Target, a bacterial CinA C-terminal domain-containing protein: MKDLRASTEKYALLNANQVRKLTGSTWGISETGATGPTGNRYGDNPGHSCIAVAGPVEKTITIETKDNDRTNNMREFSVATLKLLIESIETYNEKSLMNN

Starting design, a 94-residue minibinder: MKKELEKLAEKVRDAVDEFVEEIEEGEEDLDDFAINLVIRMEDGKLKKAAAVLFGSDGDFDEKTEEEIAKEVKELFDEAEDDEIKIKKIKRKKN

The two are predicted to dock like this:
Amino acid sequence: MKDLRASTEKYALLNANQVRKLTGSTWGISETGATGPTGNRYGDNPGHSCIAVAGPVEKTITIETKDNDRTNNMREFSVATLKLLIESIETYNEKSLMNN
Amino acid sequence: MKKELEKLAEKVRDAVDEFVEEIEEGEEDLDDFAINLVIRMEDGKLKKAAAVLFGSDGDFDEKTEEEIAKEVKELFDEAEDDEIKIKKIKRKKN
């Protein structure tokens, strides 16, 4: 716990699992990132975000927008978050159809 | 299902647009951003969903993450069948 920090894939996955389990949900997704214009206290650049999906499929990604515009980064982080979620649900549905 | 996921994506995108406009109008220095979203599926269909958009002017810590999880649960418990609820939270520390 003490060695986990925000803006990491491990931290995002922990959070995604926490909210999923707390709500009894099928899928949970968590994003944590630095929007800028400065980086965070951990040394990450602005535009750094880690995103995790938890559920029937677990996956994490890290993105770097290479931008320090706060609101642009919020939009880009949200787009990436939605993309990961939708792809994960679609992947799971395809695997379910492939079972005998 | 695809239609339901598109509706969810649209609602989240709209909420982010509103969040961004509020930050720009208020000239808020919210350097950290988090999205937390949960979905309950039943019979291959989206039953309900909740999302919290959280902005902060300080780094997130364990207390902040516990607060976000609580907000997600409260919002999710309030959601009716076929409902997607989204909440925007801005936290400033002294």

The site spans a target strand (T26 to A34), the loop after it, and flanking helices that carry V19 and T23 on one side and M74 to I89 on the other. The binder's first strand pairs with the target strand, and each of its two helices lies against a target helix.

All structures and binding effects here are computed, not measured. Binder residues are identified by position; names such as T23 always belong to the target.

## Candidate 1

The swaps are R to K at position 40 (first strand) and E to V at 62 (second helix). Our calculations indicate that the pair is neutral toward complex formation. Lysine gives up arginine's hydrogen bonds to the T23 and G24 backbone, which appear dispensable. Position 62 makes no lasting contact with either side chain.

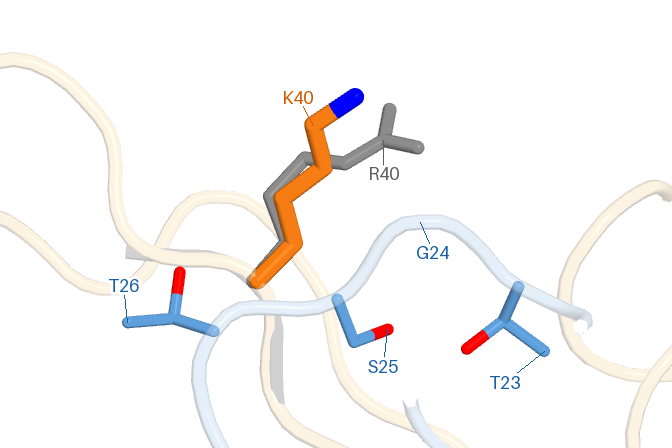
R to K at position 40 near T23 to T26, with the old side chain gray, the new orange and the target blue. Only one of the repeated predictions is pictured each time, with dashes for its possible hydrogen bonds; the description keeps to bonds found in a majority of the models.

## Candidate 2

This candidate combines F to Y at position 33, N to M at 36, R to K at 40 and F to L at 76. Predicted engagement is comparable to the working design's. On the strand, tyrosine keeps the ring's contacts with T35, M74 and F77 and adds a hydrogen bond to S78. Methionine trades a hydrogen bond to S30 for contact with V19, while leucine still meets T23. Position 59 loses its salt bridge to R41, so gains and losses may cancel.

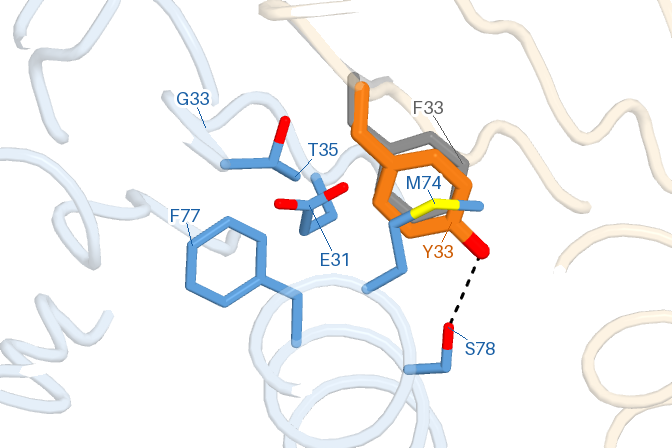
F to Y at position 33, with T35, M74, F77 and S78.

## Candidate 3

Swapping R to Y at position 13, L to M at 37, D to E at 59 and F to T at 76 leaves modelled binding where it was. Tyrosine newly reaches V79 and L82 from the first helix, while methionine on the strand keeps I29 but loses L85. Glutamate preserves the R41 salt bridge, and threonine still touches T23.

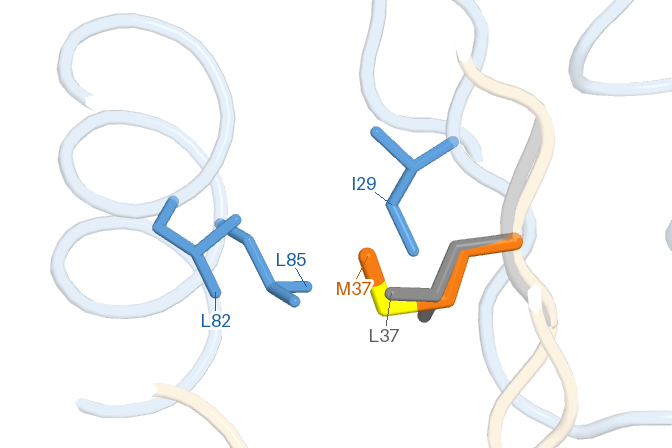
L to M at position 37, with I29, L82 and L85.

## Candidate 4

Both swaps are on the strand: L to W at position 37 and M to N at 41. The calculations indicate that they disfavor complex formation. Tryptophan adds T81 and L82 to leucine's partners, but position 35 loses its packing against E31 and T81, suggesting that the large ring crowds its neighbor. Asparagine keeps the T26 contacts, though its share in the outcome is unknown.

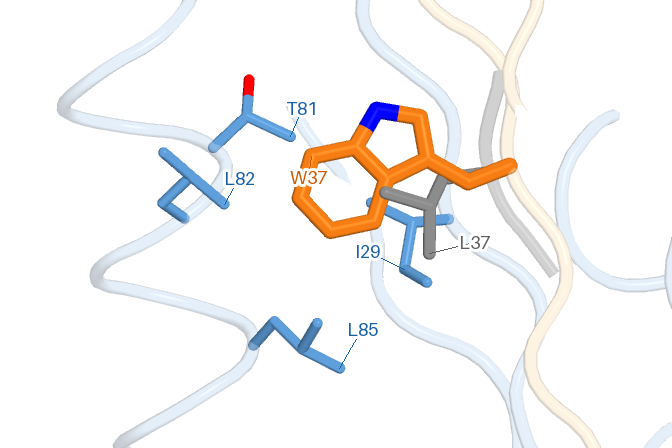
L to W at position 37, with I29, T81, L82 and L85.

## Candidate 5

The swaps are V to A at position 20 and N to K at 36. Predicted engagement improves, and this becomes the working design. Alanine, in the first helix, keeps T71 and M74 but lets go of R75. Lysine retains the S30 hydrogen bond and also lays its longer chain against that residue. Positions 13 and 17 gain packing with L82 and R75, so the smaller side chain may let the helix settle differently. Neither swap is tested alone.

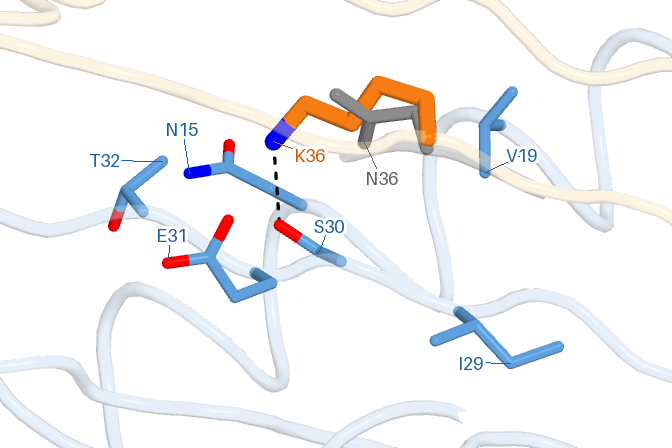
N to K at position 36, with V19 and I29 to T32.

## Candidate 6

Placing A to F at position 20, E to N at 24, V to N at 38 and R to Q at 40 in the working design shifts predicted binding unfavorably. Phenylalanine extends to R70, while positions 13, 17 and 23 of the same helix lose packing, possibly displaced by its bulk. Position 24 loses a salt bridge to R70. Asparagine at 38 hydrogen bonds to T23, S25 and the V19 backbone, and glutamine moves its bonding to T26. These bonds may not repay the cost of burying an amide where valine sat.

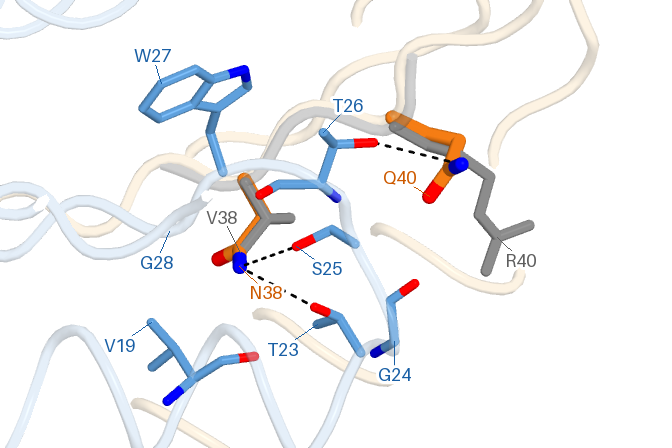
V to N at position 38 and R to Q at 40, with V19 and T23 to T26.

## Candidate 7

The strand receives L to M at position 37 and I to Y at 39. Our calculations find the pair neutral toward complex formation. Methionine adds L82, and tyrosine stays against W27 while exchanging L85 for I89. Backbone pairing holds, and this hydrophobic patch seems to accept either arrangement.

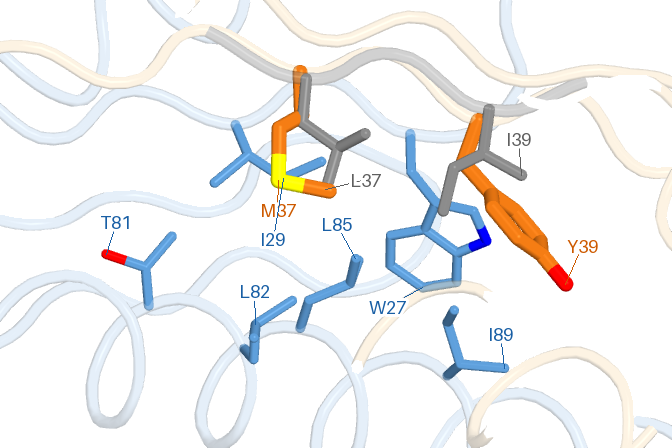
L to M at position 37 and I to Y at 39, with W27, I29, L82, L85 and I89.

## Candidate 8

With D to S at position 17 and I to L at 35, computed engagement is about the same. Serine replaces the first helix's salt bridge to R75 with a hydrogen bond. Leucine keeps the backbone bonds to E31 but turns its packing from E31 and S78 toward T81.

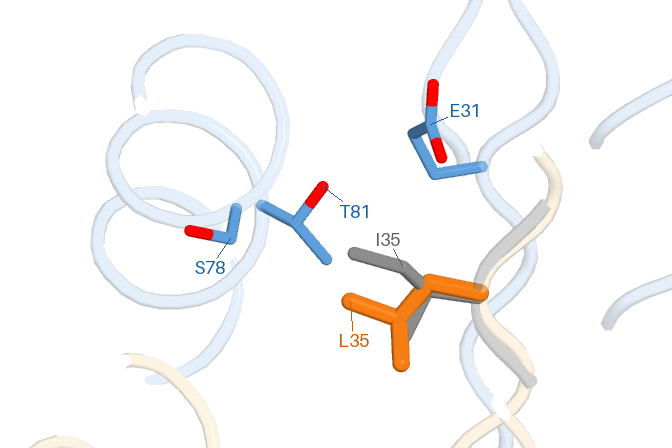
I to L at position 35, with E31, S78 and T81.

## Candidate 9

Introducing M to T at position 41 and E to P at 66 leaves predicted binding essentially unchanged. At the strand's end, threonine keeps the backbone bond to T26 and substitutes a hydrogen bond for methionine's packing. Position 66, in the second helix, only grazes Q18 before and after.

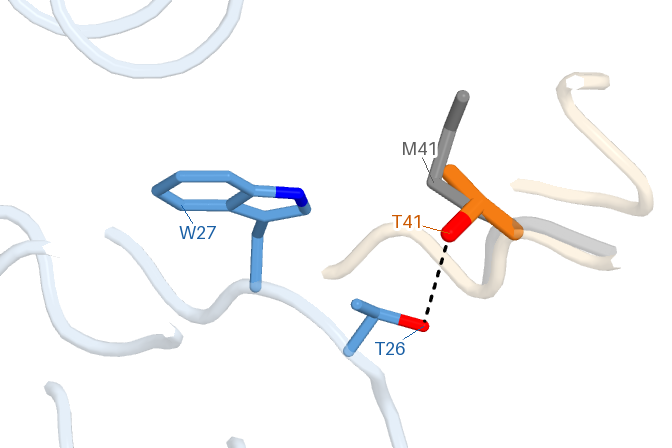
M to T at position 41, with T26 and W27.

## Candidate 10

The swaps are D to N at position 59 and A to S at 69. The calculations indicate little effect on complex formation. Removing the loop's charge forfeits the R41 salt bridge and the Y42 contacts, so these appear inessential. Serine, in the second helix, meets V19 instead of Q18.

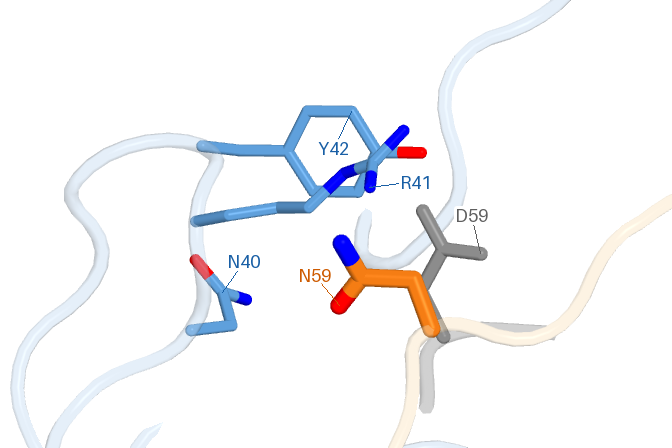
D to N at position 59, with N40, R41 and Y42.

## Candidate 11

This candidate carries D to N at position 17, E to H at 24, I to L at 35 and D to P at 61. Modelled engagement matches the working design's. The salt bridges to R75 and R70 both go, though asparagine still hydrogen bonds to R75. Leucine sits against S78 and T81, and proline preserves the loop's backbone bond to Y11. Charge pairing along the first helix again looks optional.

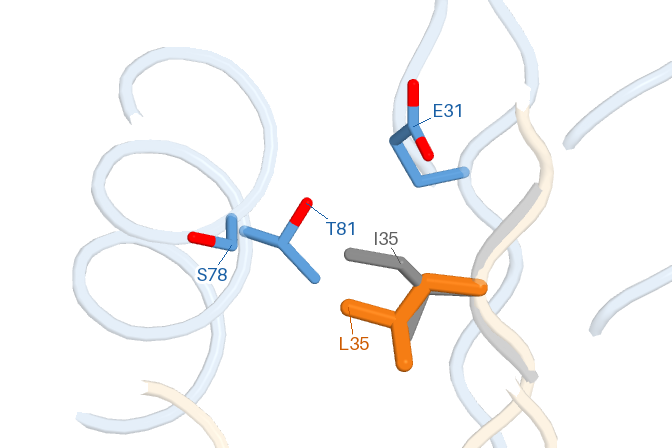
I to L at position 35, with E31, S78 and T81.

## Candidate 12

Swapping R to Y at position 40 and F to E at 60 leaves expected binding where it was. Tyrosine loses the hydrogen bonds to the T23 and G24 backbone. Glutamate, in the loop, only brushes Y11 and T32, which phenylalanine engaged. The contacts do not explain why these losses are tolerated.

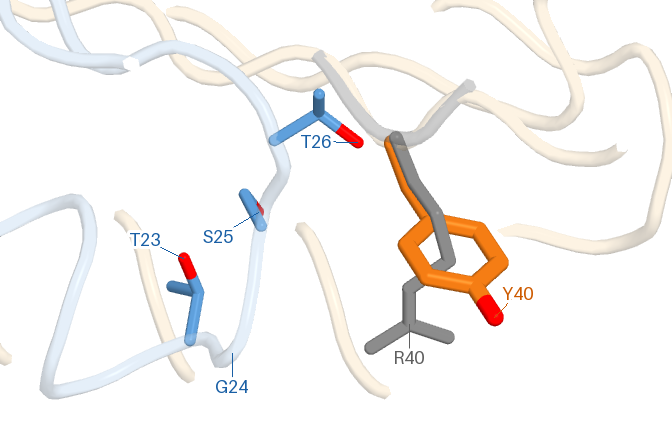
R to Y at position 40, with T23 to T26.

## Candidate 13

The swaps are D to H at position 32, R to K at 40, F to I at 60 and E to Q at 65. Our calculations indicate that they favor complex formation, and all are carried into the working design. Histidine rests against N40, which aspartate only skimmed. Lysine bonds to the G24 backbone, and isoleucine keeps T32 while releasing Y11. Glutamine also leaves Y11 and moves its hydrogen bond from N15 to T32.

Farther along the second helix, positions 69 and 73 gain V19 and T23. Removing two acidic groups may suit this largely uncharged surface, but no swap can be credited individually.

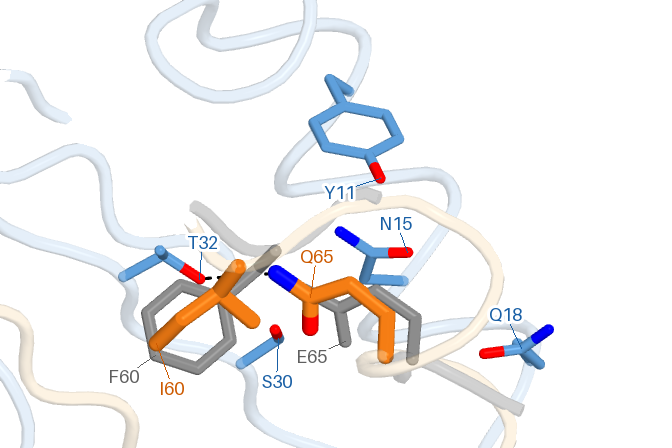
E to Q at position 65 and F to I at 60, with Y11, N15 and T32.

## Candidate 14

With A to S at position 20 and F to L at 76, predicted engagement is comparable. Serine is small enough to keep alanine's contacts with T71 and M74. Leucine loosens the second helix's contact with T23 at no evident cost.

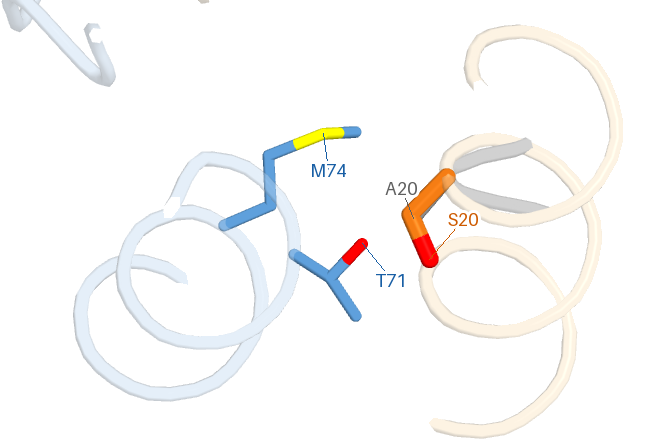
A to S at position 20, with T71 and M74.

## Candidate 15

Together, E to L at position 24, D to N at 29, I to T at 35 and L to R at 37 shift modelled binding unfavorably. Positions 24 and 29 have little contact to lose. Threonine adds a hydrogen bond to E31 but gives up isoleucine's packing with E31 and S78. Arginine lies against I29 and T81, bringing a charge into a mostly nonpolar patch. Making these strand positions polar is the likelier cause.

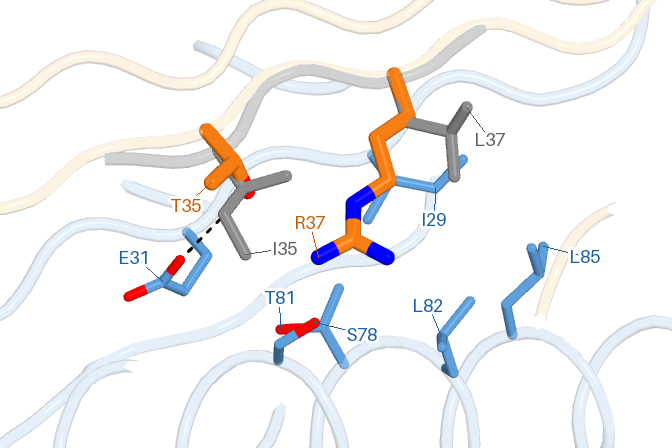
L to R at position 37 and I to T at 35, with I29, E31, S78 and T81.

## Candidate 16

The swaps are I to V at position 23, D to F at 31, L to F at 37 and F to V at 76. The calculations indicate that they disfavor complex formation. The valines keep M74 and T23, respectively. At the strand's start, phenylalanine touches P37 but loses aspartate's hydrogen bond to T38 and the backbone pairing with G36. The ring at 37 adds T81 and L85, yet, as with tryptophan, more contact accompanies a poorer prediction. Either ring could be responsible.

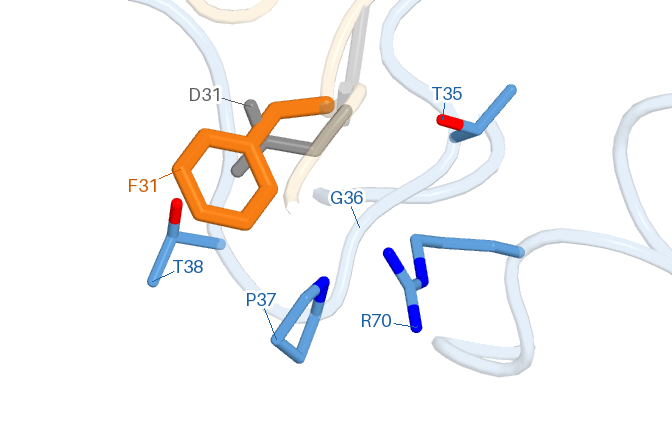
D to F at position 31, with T35 to T38.

## Candidate 17

This candidate has E to H at position 28 and M to V at 41. Computed engagement is similar to the working design's. Histidine loses the loop's backbone bond to R70, while valine keeps both the backbone bond and the packing with T26.

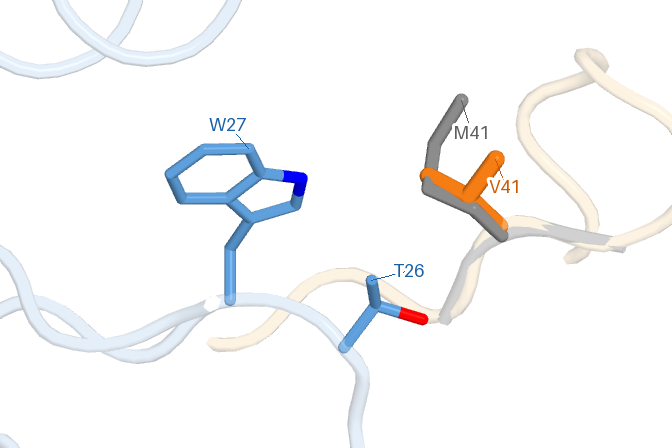
M to V at position 41, with T26 and W27.

## Candidate 18

Introducing V to D at position 12, D to E at 31, I to F at 39 and N to G at 94 shifts predicted binding unfavorably. Aspartate hydrogen bonds to S78 but puts a charge beside L82, and positions 16 and 20 lose M74, suggesting a disturbed first helix. Glutamate keeps T38 but loses backbone pairing with G36. Phenylalanine exchanges L85 for I89, as the tolerated tyrosine did, and position 94 stays clear of the target.

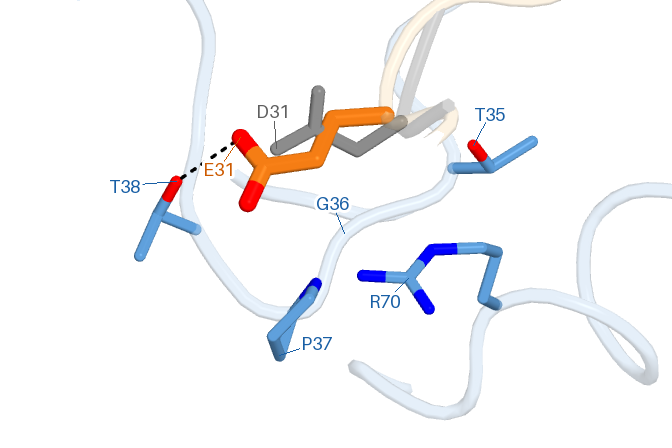
D to E at position 31, with T35 to T38.

## The resulting design

Candidate 13 is the best overall, with a confidently modelled interface and better predicted binding than the start. It holds candidate 5's swaps at positions 20 and 36 and its own at 32, 40, 60 and 65.

Final sequence: MKKELEKLAEKVRDAVDEFAEEIEEGEEDLDHFAIKLVIKMEDGKLKKAAAVLFGSDGDIDEKTQEEIAKEVKELFDEAEDDEIKIKKIKRKKN

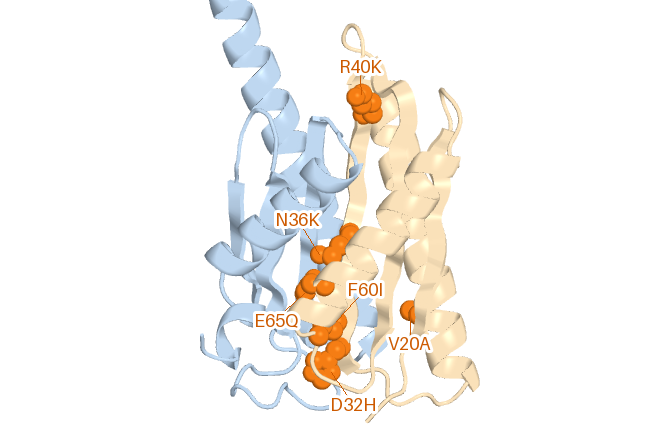
The final complex, with the target pale blue, the binder pale orange and the changed side chains as orange spheres.

## What the target wants

The predictions favor a binder strand, positions 31 to 41, paired with the target's backbone and flanked by nonpolar packing. They favor aspartate at 31 against T35 to T38, an aromatic at 33 against M74 and F77, isoleucine or leucine at 35, leucine or methionine at 37, valine at 38 and a hydrophobic residue at 39.

On the first helix, they favor nonpolar contact with L82 at position 12 and a small residue at 20, facing T71 and M74. Lysine at 36, histidine at 32, isoleucine at 60 and glutamine at 65 belong to the improved combinations. Positions 40, 41 and 76 accept varied side chains, and the salt bridges to R41, R70 and R75 appear optional.

The predictions disfavor rings or charge at 37, bulk at 20, polar residues at 12, 35 and 38, and replacing aspartate at 31. Each of these came with other swaps, so the individual warnings remain inferences.